# Mutations in a minibinder against a Pseudomonas DUF7716 domain-containing protein

The starting design is an 89-residue minibinder that lays its second and third helices against the target, a DUF7716 domain-containing protein from Pseudomonas.

Target sequence: MIRYKNFGSLLAEVDNLDKFGTLFACKSGWAEDPSNTEILLLLGDDELENLDESGNPVLANKYGASYFFDVEIFQSVIDLQRKNNSKSNVNDYIHAINYYLENDDFYEVT

Starting design: SEEERLERAIAETVAALREALAEIRRVRRISTSPQFNIWLDAQADFVQEMISELEDPETSAERNRRVIRAARAAIERIYRRIAKWRAEQ

The two are predicted to dock like this:
Amino acid sequence: MIRYKNFGSLLAEVDNLDKFGTLFACKSGWAEDPSNTEILLLLGDDELENLDESGNPVLANKYGASYFFDVEIFQSVIDLQRKNNSKSNVNDYIHAINYYLENDDFYEVT
Amino acid sequence: SEEERLERAIAETVAALREALAEIRRVRRISTSPQFNIWLDAQADFVQEMISELEDPETSAERNRRVIRAARAAIERIYRRIAKWRAEQ
Repeated sequence: MIRYKNFGSLLAEVDNLDKFGTLFACKSGWAEDPSNTEILLLLGDDELENLDESGNPVLANKYGASYFFDVEIFQSVIDLQRKNNSKSNVNDYIHAINYYLENDDFYEVT
Repeated sequence: SEEERLERAIAETVAALREALAEIRRVRRISTSPQFNIWLDAQADFVQEMISELEDPETSAERNRRVIRAARAAIERIYRRIAKWRAEQ
């Protein structure tokens, strides 16, 4: 498991994330203060298959985190946002992420 | 055995990934949505990559299990998103 102390730390490593991993975060923390929310990267069966009765990884529960993104989708959202606006700031990425979370679709930047 | 279960899981996953890829391609041929087409193309590329990993005899058992997990998540996501798109047509 890899712990990213905040969204900016995760963003800085976006291209180096294992695309077959899964990201976990505190949903209320993300809703209230996304830029300062800790994000967990879970890899492999030993981290992802040990589930609680609700189907959430026990390891994610230890940190109050639930399913956030599959890494591949997260990388695709960030990559598209960079291509559509090369001067994107952290808040622009957060808007694109929140759009995907609400719509299961990429944010259209016109 | 564990080895037999893994081999069966790989074969089933590759078959399901190929079916999902065929569905992506069918939808891609008729969709006129630019953002959805970008999403479809990204998923097709990811599906192809997972098939390549699972079909490579050099891929370790641990890596195959990671790819199978990612593939199951991706397949669910792909069908869910395509179903949503169809309902909107």

Binder residues Phe46, Met50, Val67 and Ala70 gather around the target's Phe20, while Ile38 and Trp39 meet the target's Phe106. Arginines along the binder's third helix form salt bridges with acidic target residues. All structures, and all verdicts on whether binding rises, falls or holds, are computed rather than measured.

## Q43K

Q43K, in the second helix, is predicted to bind far worse than the starting design. The binder's Gln43 donates a hydrogen bond to the target's Glu72, and lysine turns this into a salt bridge. Pairing opposite charges looks favorable, so the contacts do not explain the loss.

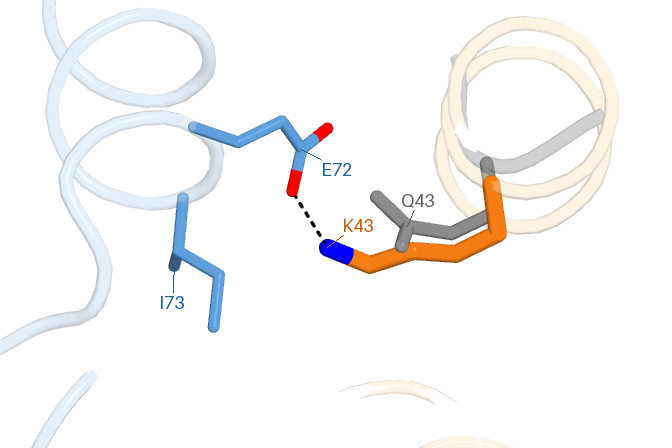
Q43K, with the old side chain in gray, the new one in orange and the target's Glu72 and Ile73 in blue. Throughout, dashed lines are the polar contacts of just the one model drawn; the text counts only contacts that most of the models share.

## R81N

In the third helix, R81N is predicted to be very harmful. Arg81 hydrogen-bonds to the backbone of the target's Asp104 and pairs with Asp105, whereas asparagine only grazes them. The binder's Ile38 and Trp39 also lose contacts. This acidic loop probably calls for a longer, positively charged side chain.

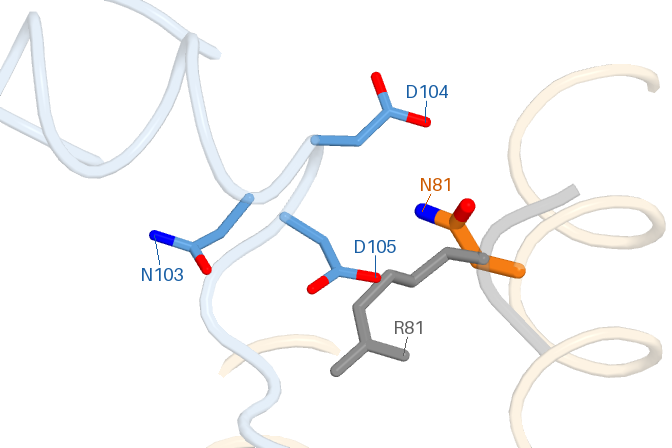
R81N beside the target's Asn103, Asp104 and Asp105.

## Q43R and R66K

The mutant carrying Q43R and R66K is predicted to bind worse than the starting design. Lys66 keeps arginine's salt bridge to the target's Asp18 but no longer touches Gly44. Arg43 pairs with the target's Glu72, while the binder's Arg77 loses that partner. The arginines may compete, though either mutation could be responsible.

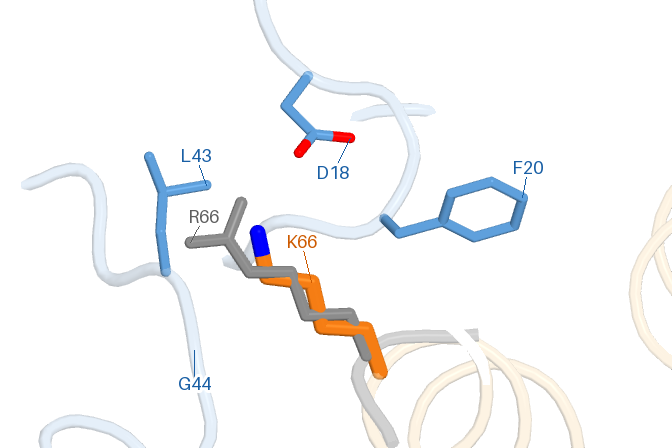
R66K near the target's Asp18, Phe20, Leu43 and Gly44.

## R80E and R81F

Together, R80E and R81F are predicted to be strongly harmful. No reliable bound arrangement emerges, so the new contacts are unknown. Beforehand, Arg80 only brushes the target's Asp104, while Arg81 engages Asp104 and Asp105. Removing both positive charges and adding a negative one plausibly makes a poor match for this loop.

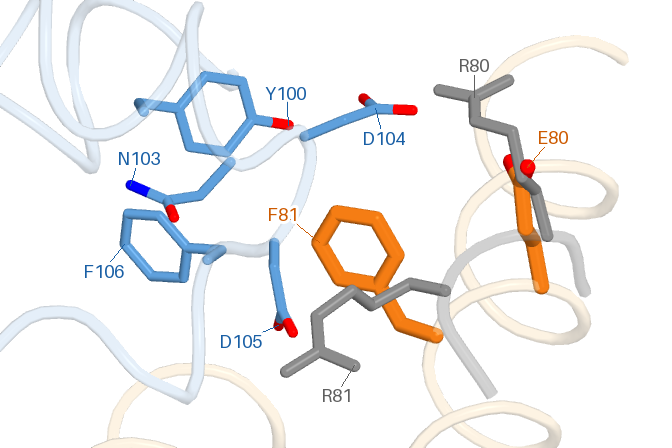
R80E and R81F with the target's Tyr100 and Asn103 through Phe106.

## Q43M and R80K

Combining Q43M with R80K gives a mutant predicted to bind far worse. Met43 rests against the target's Ile73 but cannot supply glutamine's hydrogen bond to Glu72. Lys80 gives up a marginal contact with the target's Asp104, and the binder's Trp39 loses its hydrogen bond to the target's Tyr100. The effects of the mutations cannot be separated.

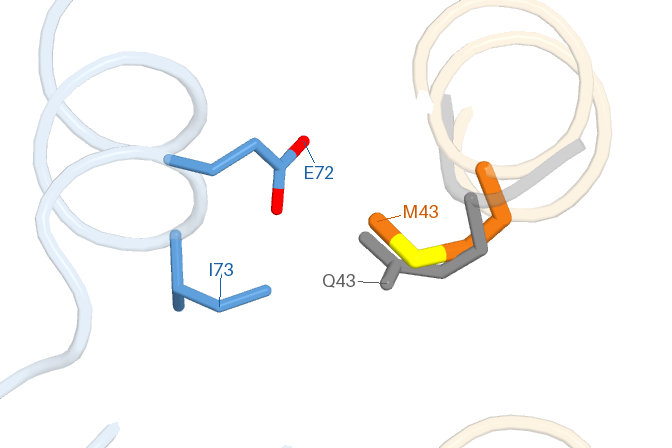
Q43M next to the target's Glu72 and Ile73.

## Q43L and R63I

Q43L with R63I is predicted to be very harmful, and the starting design remains the best design so far. The mutant cannot be placed on the target with confidence. Aliphatic side chains can reproduce neither Gln43's hydrogen bond to the target's Glu72 nor Arg63's salt bridge to the target's Asp18, which may account for the result.

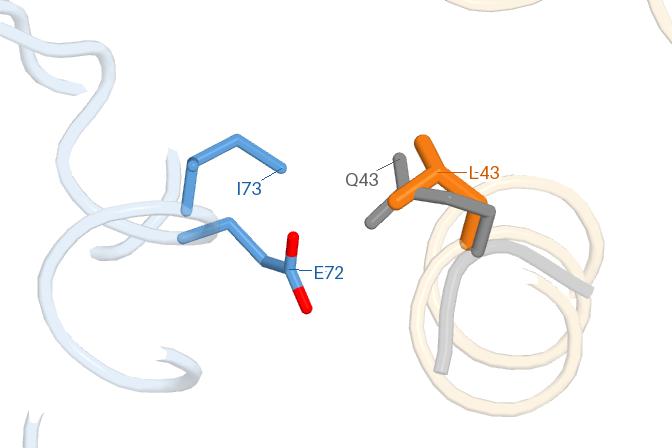
Q43L alongside the target's Glu72 and Ile73.

## R69W and K84R

With R69W and K84R, both in the third helix, the design is predicted to bind better and becomes the best design so far. Arg69 forms salt bridges with Asp45 and Glu49 on a target helix. Tryptophan gives these up but lies across Asp45, Leu48 and Glu49, where its broad ring may bury more surface. Exposed salt bridges often contribute little, because water competes for the charges. Arg84 keeps lysine's hydrogen bond to the backbone of the target's Asn103. Both mutations are carried forward.

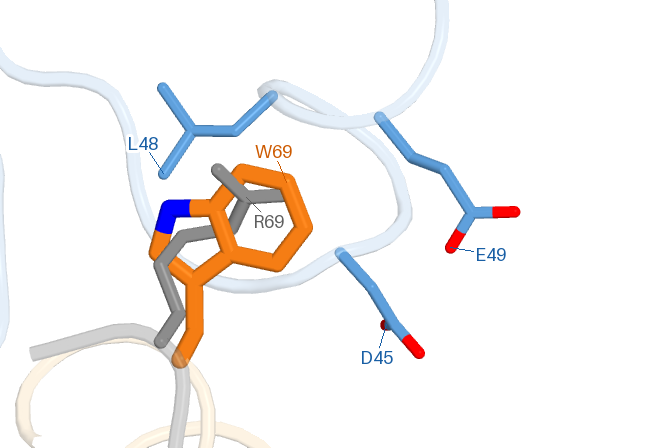
R69W against the target's Asp45, Leu48 and Glu49.

## E76A and R84K

E76A, together with the reversion R84K, is predicted to be harmless, with no gain, and neither is kept. Binder position 76 has no lasting target contact as glutamate or alanine, and Lys84 bonds to the target's Asn103 backbone as arginine does. Unless these mutations offset each other, the preceding gain probably comes mainly from Trp69.

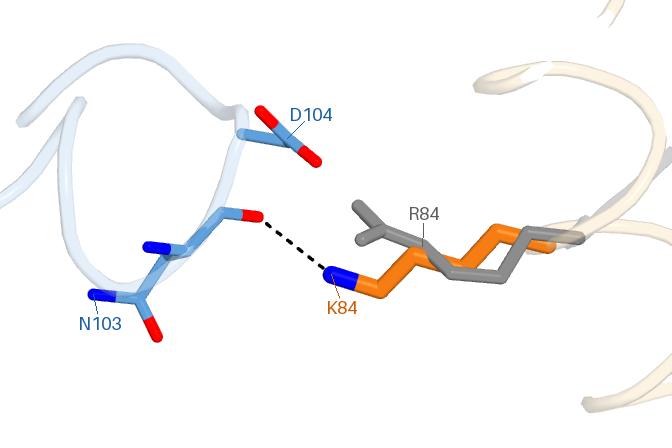
R84K beside the target's Asn103 and Asp104.

## F36R and E49Q

The second-helix pair F36R and E49Q is predicted to bind far worse than the best design so far. Glu49 lies against the target's Lys19 and forms a salt bridge with it, while glutamine offers only a hydrogen bond. The lost charge pairing may matter. Binder position 36 does not consistently touch the target in either form, but an indirect effect there cannot be excluded.

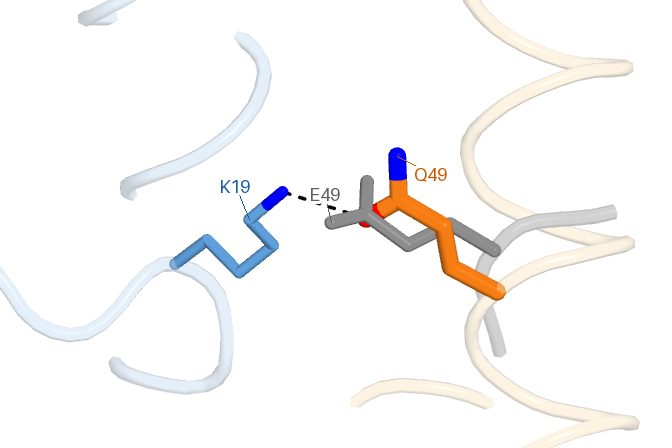
E49Q and the target's Lys19.

## F46D and R81M

Introducing F46D and R81M is predicted to be severely harmful, and yields no dependable model of the complex. Phe46 normally nestles against the target's Lys19, Phe20 and Glu72. Aspartate would remove that aromatic surface and bring a negative charge near Glu72. Met81, meanwhile, cannot make arginine's polar bonds to the target's Asp104 and Asp105.

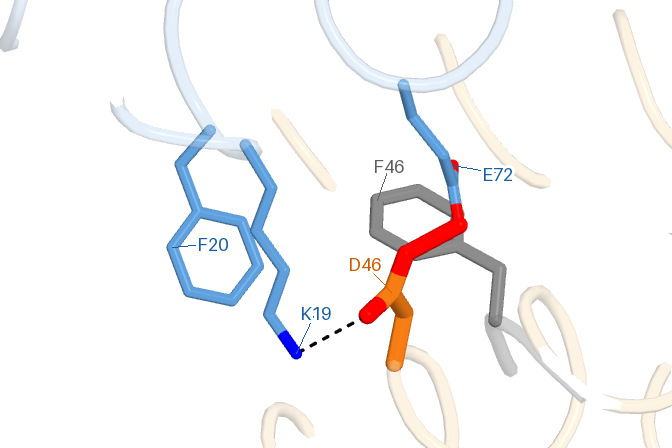
F46D among the target's Lys19, Phe20 and Glu72.

## Q35F and R77K

The mutant with Q35F and R77K is predicted to bind far worse, and its position on the target is uncertain. In the best design so far, Gln35 hydrogen-bonds to the backbone of the target's Phe106, which a phenylalanine side chain cannot do. Arg77 bridges the target's Asp70 and Glu72, and lysine may be less able to span both. Either loss could contribute.

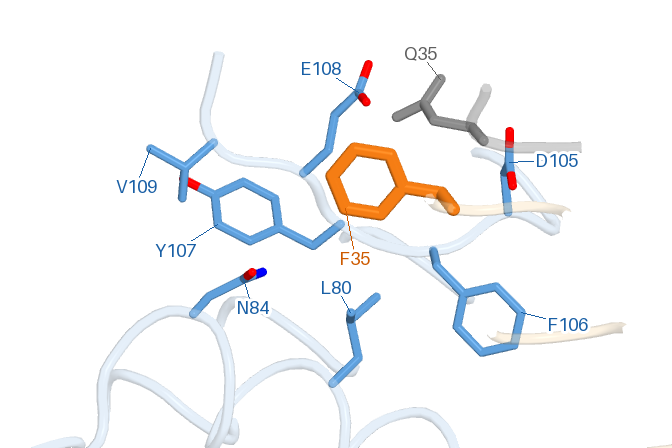
Q35F near the target's Leu80, Asn84 and Asp105 through Val109.

## Q35W

On its own, Q35W is predicted to be harmful. Tryptophan leans on the target's Leu80, giving up glutamine's hydrogen bond to the Phe106 backbone and its contact with Val109. A polar link to this target loop appears to be worth more than added hydrophobic bulk.

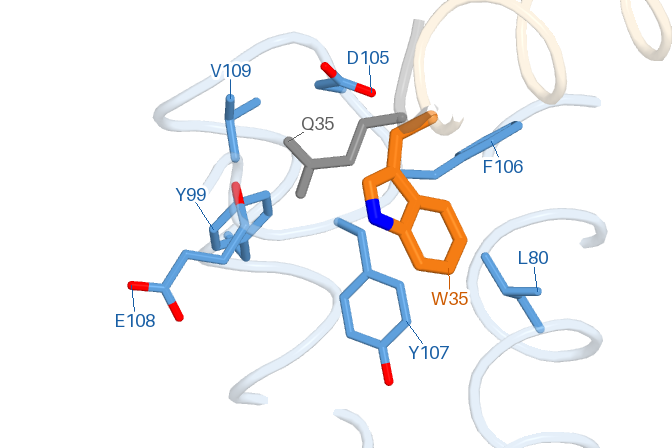
Q35W with target residues including Leu80, Phe106 and Val109.

## R77Y

R77Y is predicted to bind far worse, with no trustworthy placement on the target. Arg77 lies against the target's Ile73 while pairing with Asp70 and Glu72. Tyrosine offers bulk without charge, so this single mutation suggests that those salt bridges are central to the interface.

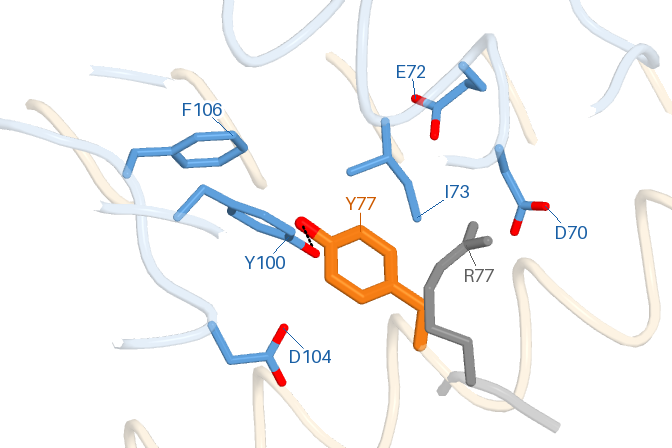
R77Y with target residues including Asp70, Glu72 and Ile73.

## R77N and R84N

The combination of R77N and R84N is predicted to be very harmful, and leaves the binding geometry unresolved. Short, neutral asparagine cannot replace Arg77's salt bridges to the target's Asp70 and Glu72, and at position 84 it may fall short of the target's Asn103. In light of R77Y, losing Arg77 could be sufficient.

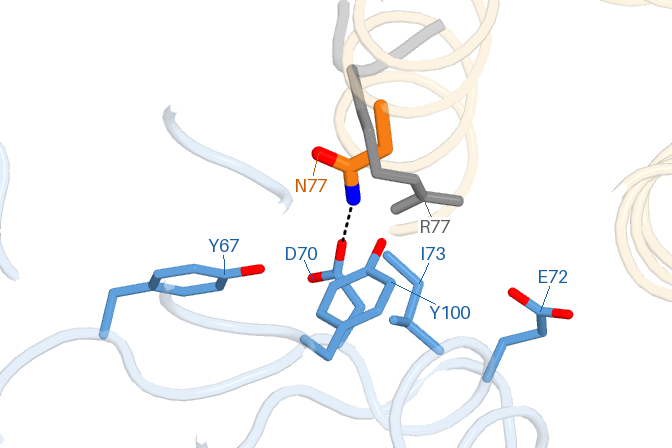
R77N near the target's Tyr67, Asp70, Glu72, Ile73 and Tyr100.

## R66I

R66I, in the third helix, is predicted to be helpful and joins the best design so far. Isoleucine drops arginine's salt bridge to the target's Asp18 but stays against Leu43, and the binder's Trp69 gains contact with the target's Gly44. A compact hydrophobic side chain may let this part of the helix fit the target loop more closely.

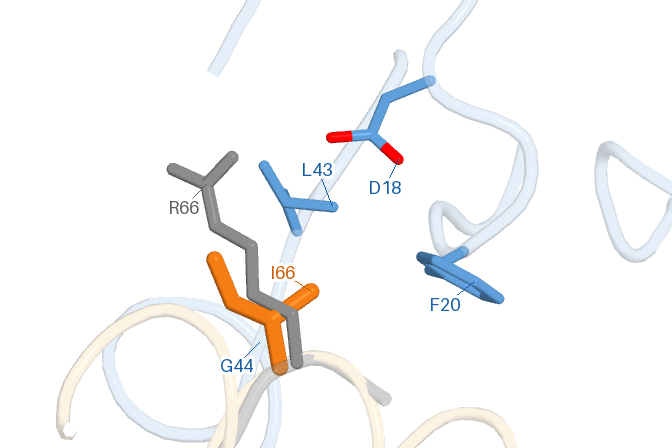
R66I beside the target's Asp18, Phe20, Leu43 and Gly44.

## W39F and A42L

With W39F and A42L, a turn apart in the second helix, the design is predicted to bind better, and both are kept. Phe39 loses tryptophan's hydrogen bond and contact with the target's Tyr100 but remains against Phe106. Ala42 scarcely reaches the target's Glu72 and Ser76, whereas leucine extends to Phe106. The binder's Ile38 also gains contact with the target's Leu80. The pair probably builds a snugger hydrophobic cluster, though neither mutation can be credited alone.

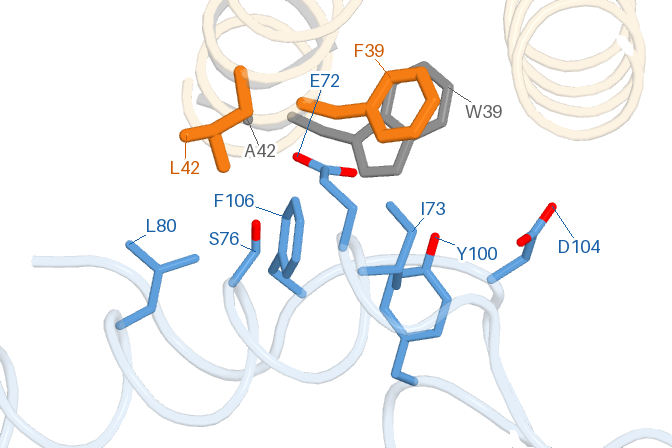
W39F and A42L with target residues including Leu80, Tyr100 and Phe106.

## I38W and R84Y

Adding I38W and R84Y is predicted to be harmful, so neither is retained. Trp38 touches the same target residues as isoleucine: Leu80, Phe106 and Val109. Arg84 now hydrogen-bonds to the backbone of the target's Asn103 and Asp104, while tyrosine makes no stable contact. That is the visible loss, although crowding by tryptophan may also contribute.

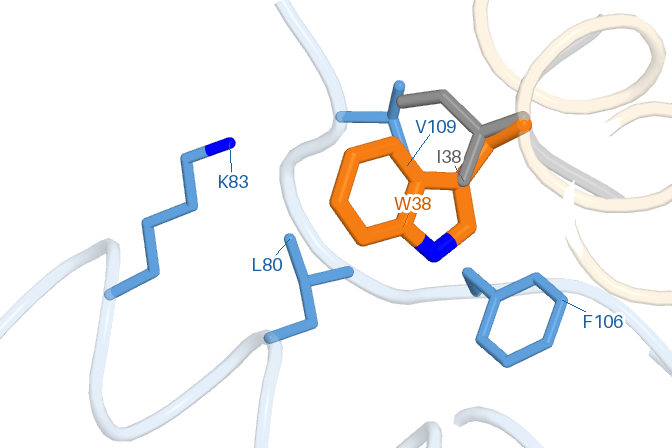
I38W among the target's Leu80, Lys83, Phe106 and Val109.

## The final design and what the target favors

The best design overall carries W39F, A42L, R66I, R69W and K84R, and is predicted to bind far better than the starting design.

Final sequence: SEEERLERAIAETVAALREALAEIRRVRRISTSPQFNIFLDLQADFVQEMISELEDPETSAERNRIVIWAARAAIERIYRRIARWRAEQ

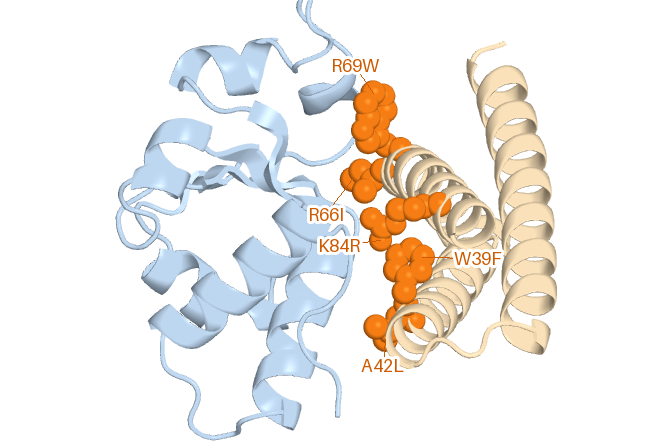
The final complex, with the target in pale blue, the binder in pale orange and side chains that differ from the start as orange spheres.

The predictions favor hydrophobic cover over the target's nonpolar patches. Binder residues Phe46, Met50, Val67 and Ala70 surround the target's Phe20, while Ile38, Phe39 and Leu42 meet the target's Phe106. Along the target's stretch from Leu43 to Glu49, a branched aliphatic residue at binder position 66 and, probably, a broad aromatic one at 69 do better than arginine.

Elsewhere, the predictions favor precisely placed polar groups. The clearest cases are Arg77, facing the target's Asp70 and Glu72, and Arg81, facing its Asp104 and Asp105. Glutamine is preferred to every alternative tried at binder positions 35 and 43. The binder's Glu49, Arg63 and a basic residue at 84 also look worth keeping, although, as for Phe46, that evidence comes only from paired mutations.

The changes to avoid are removing the binder's Arg77 or Arg81, putting an aromatic ring at 35, and adding positive charge at 43. Even on this acidic surface, an extra salt bridge does not guarantee better predicted binding.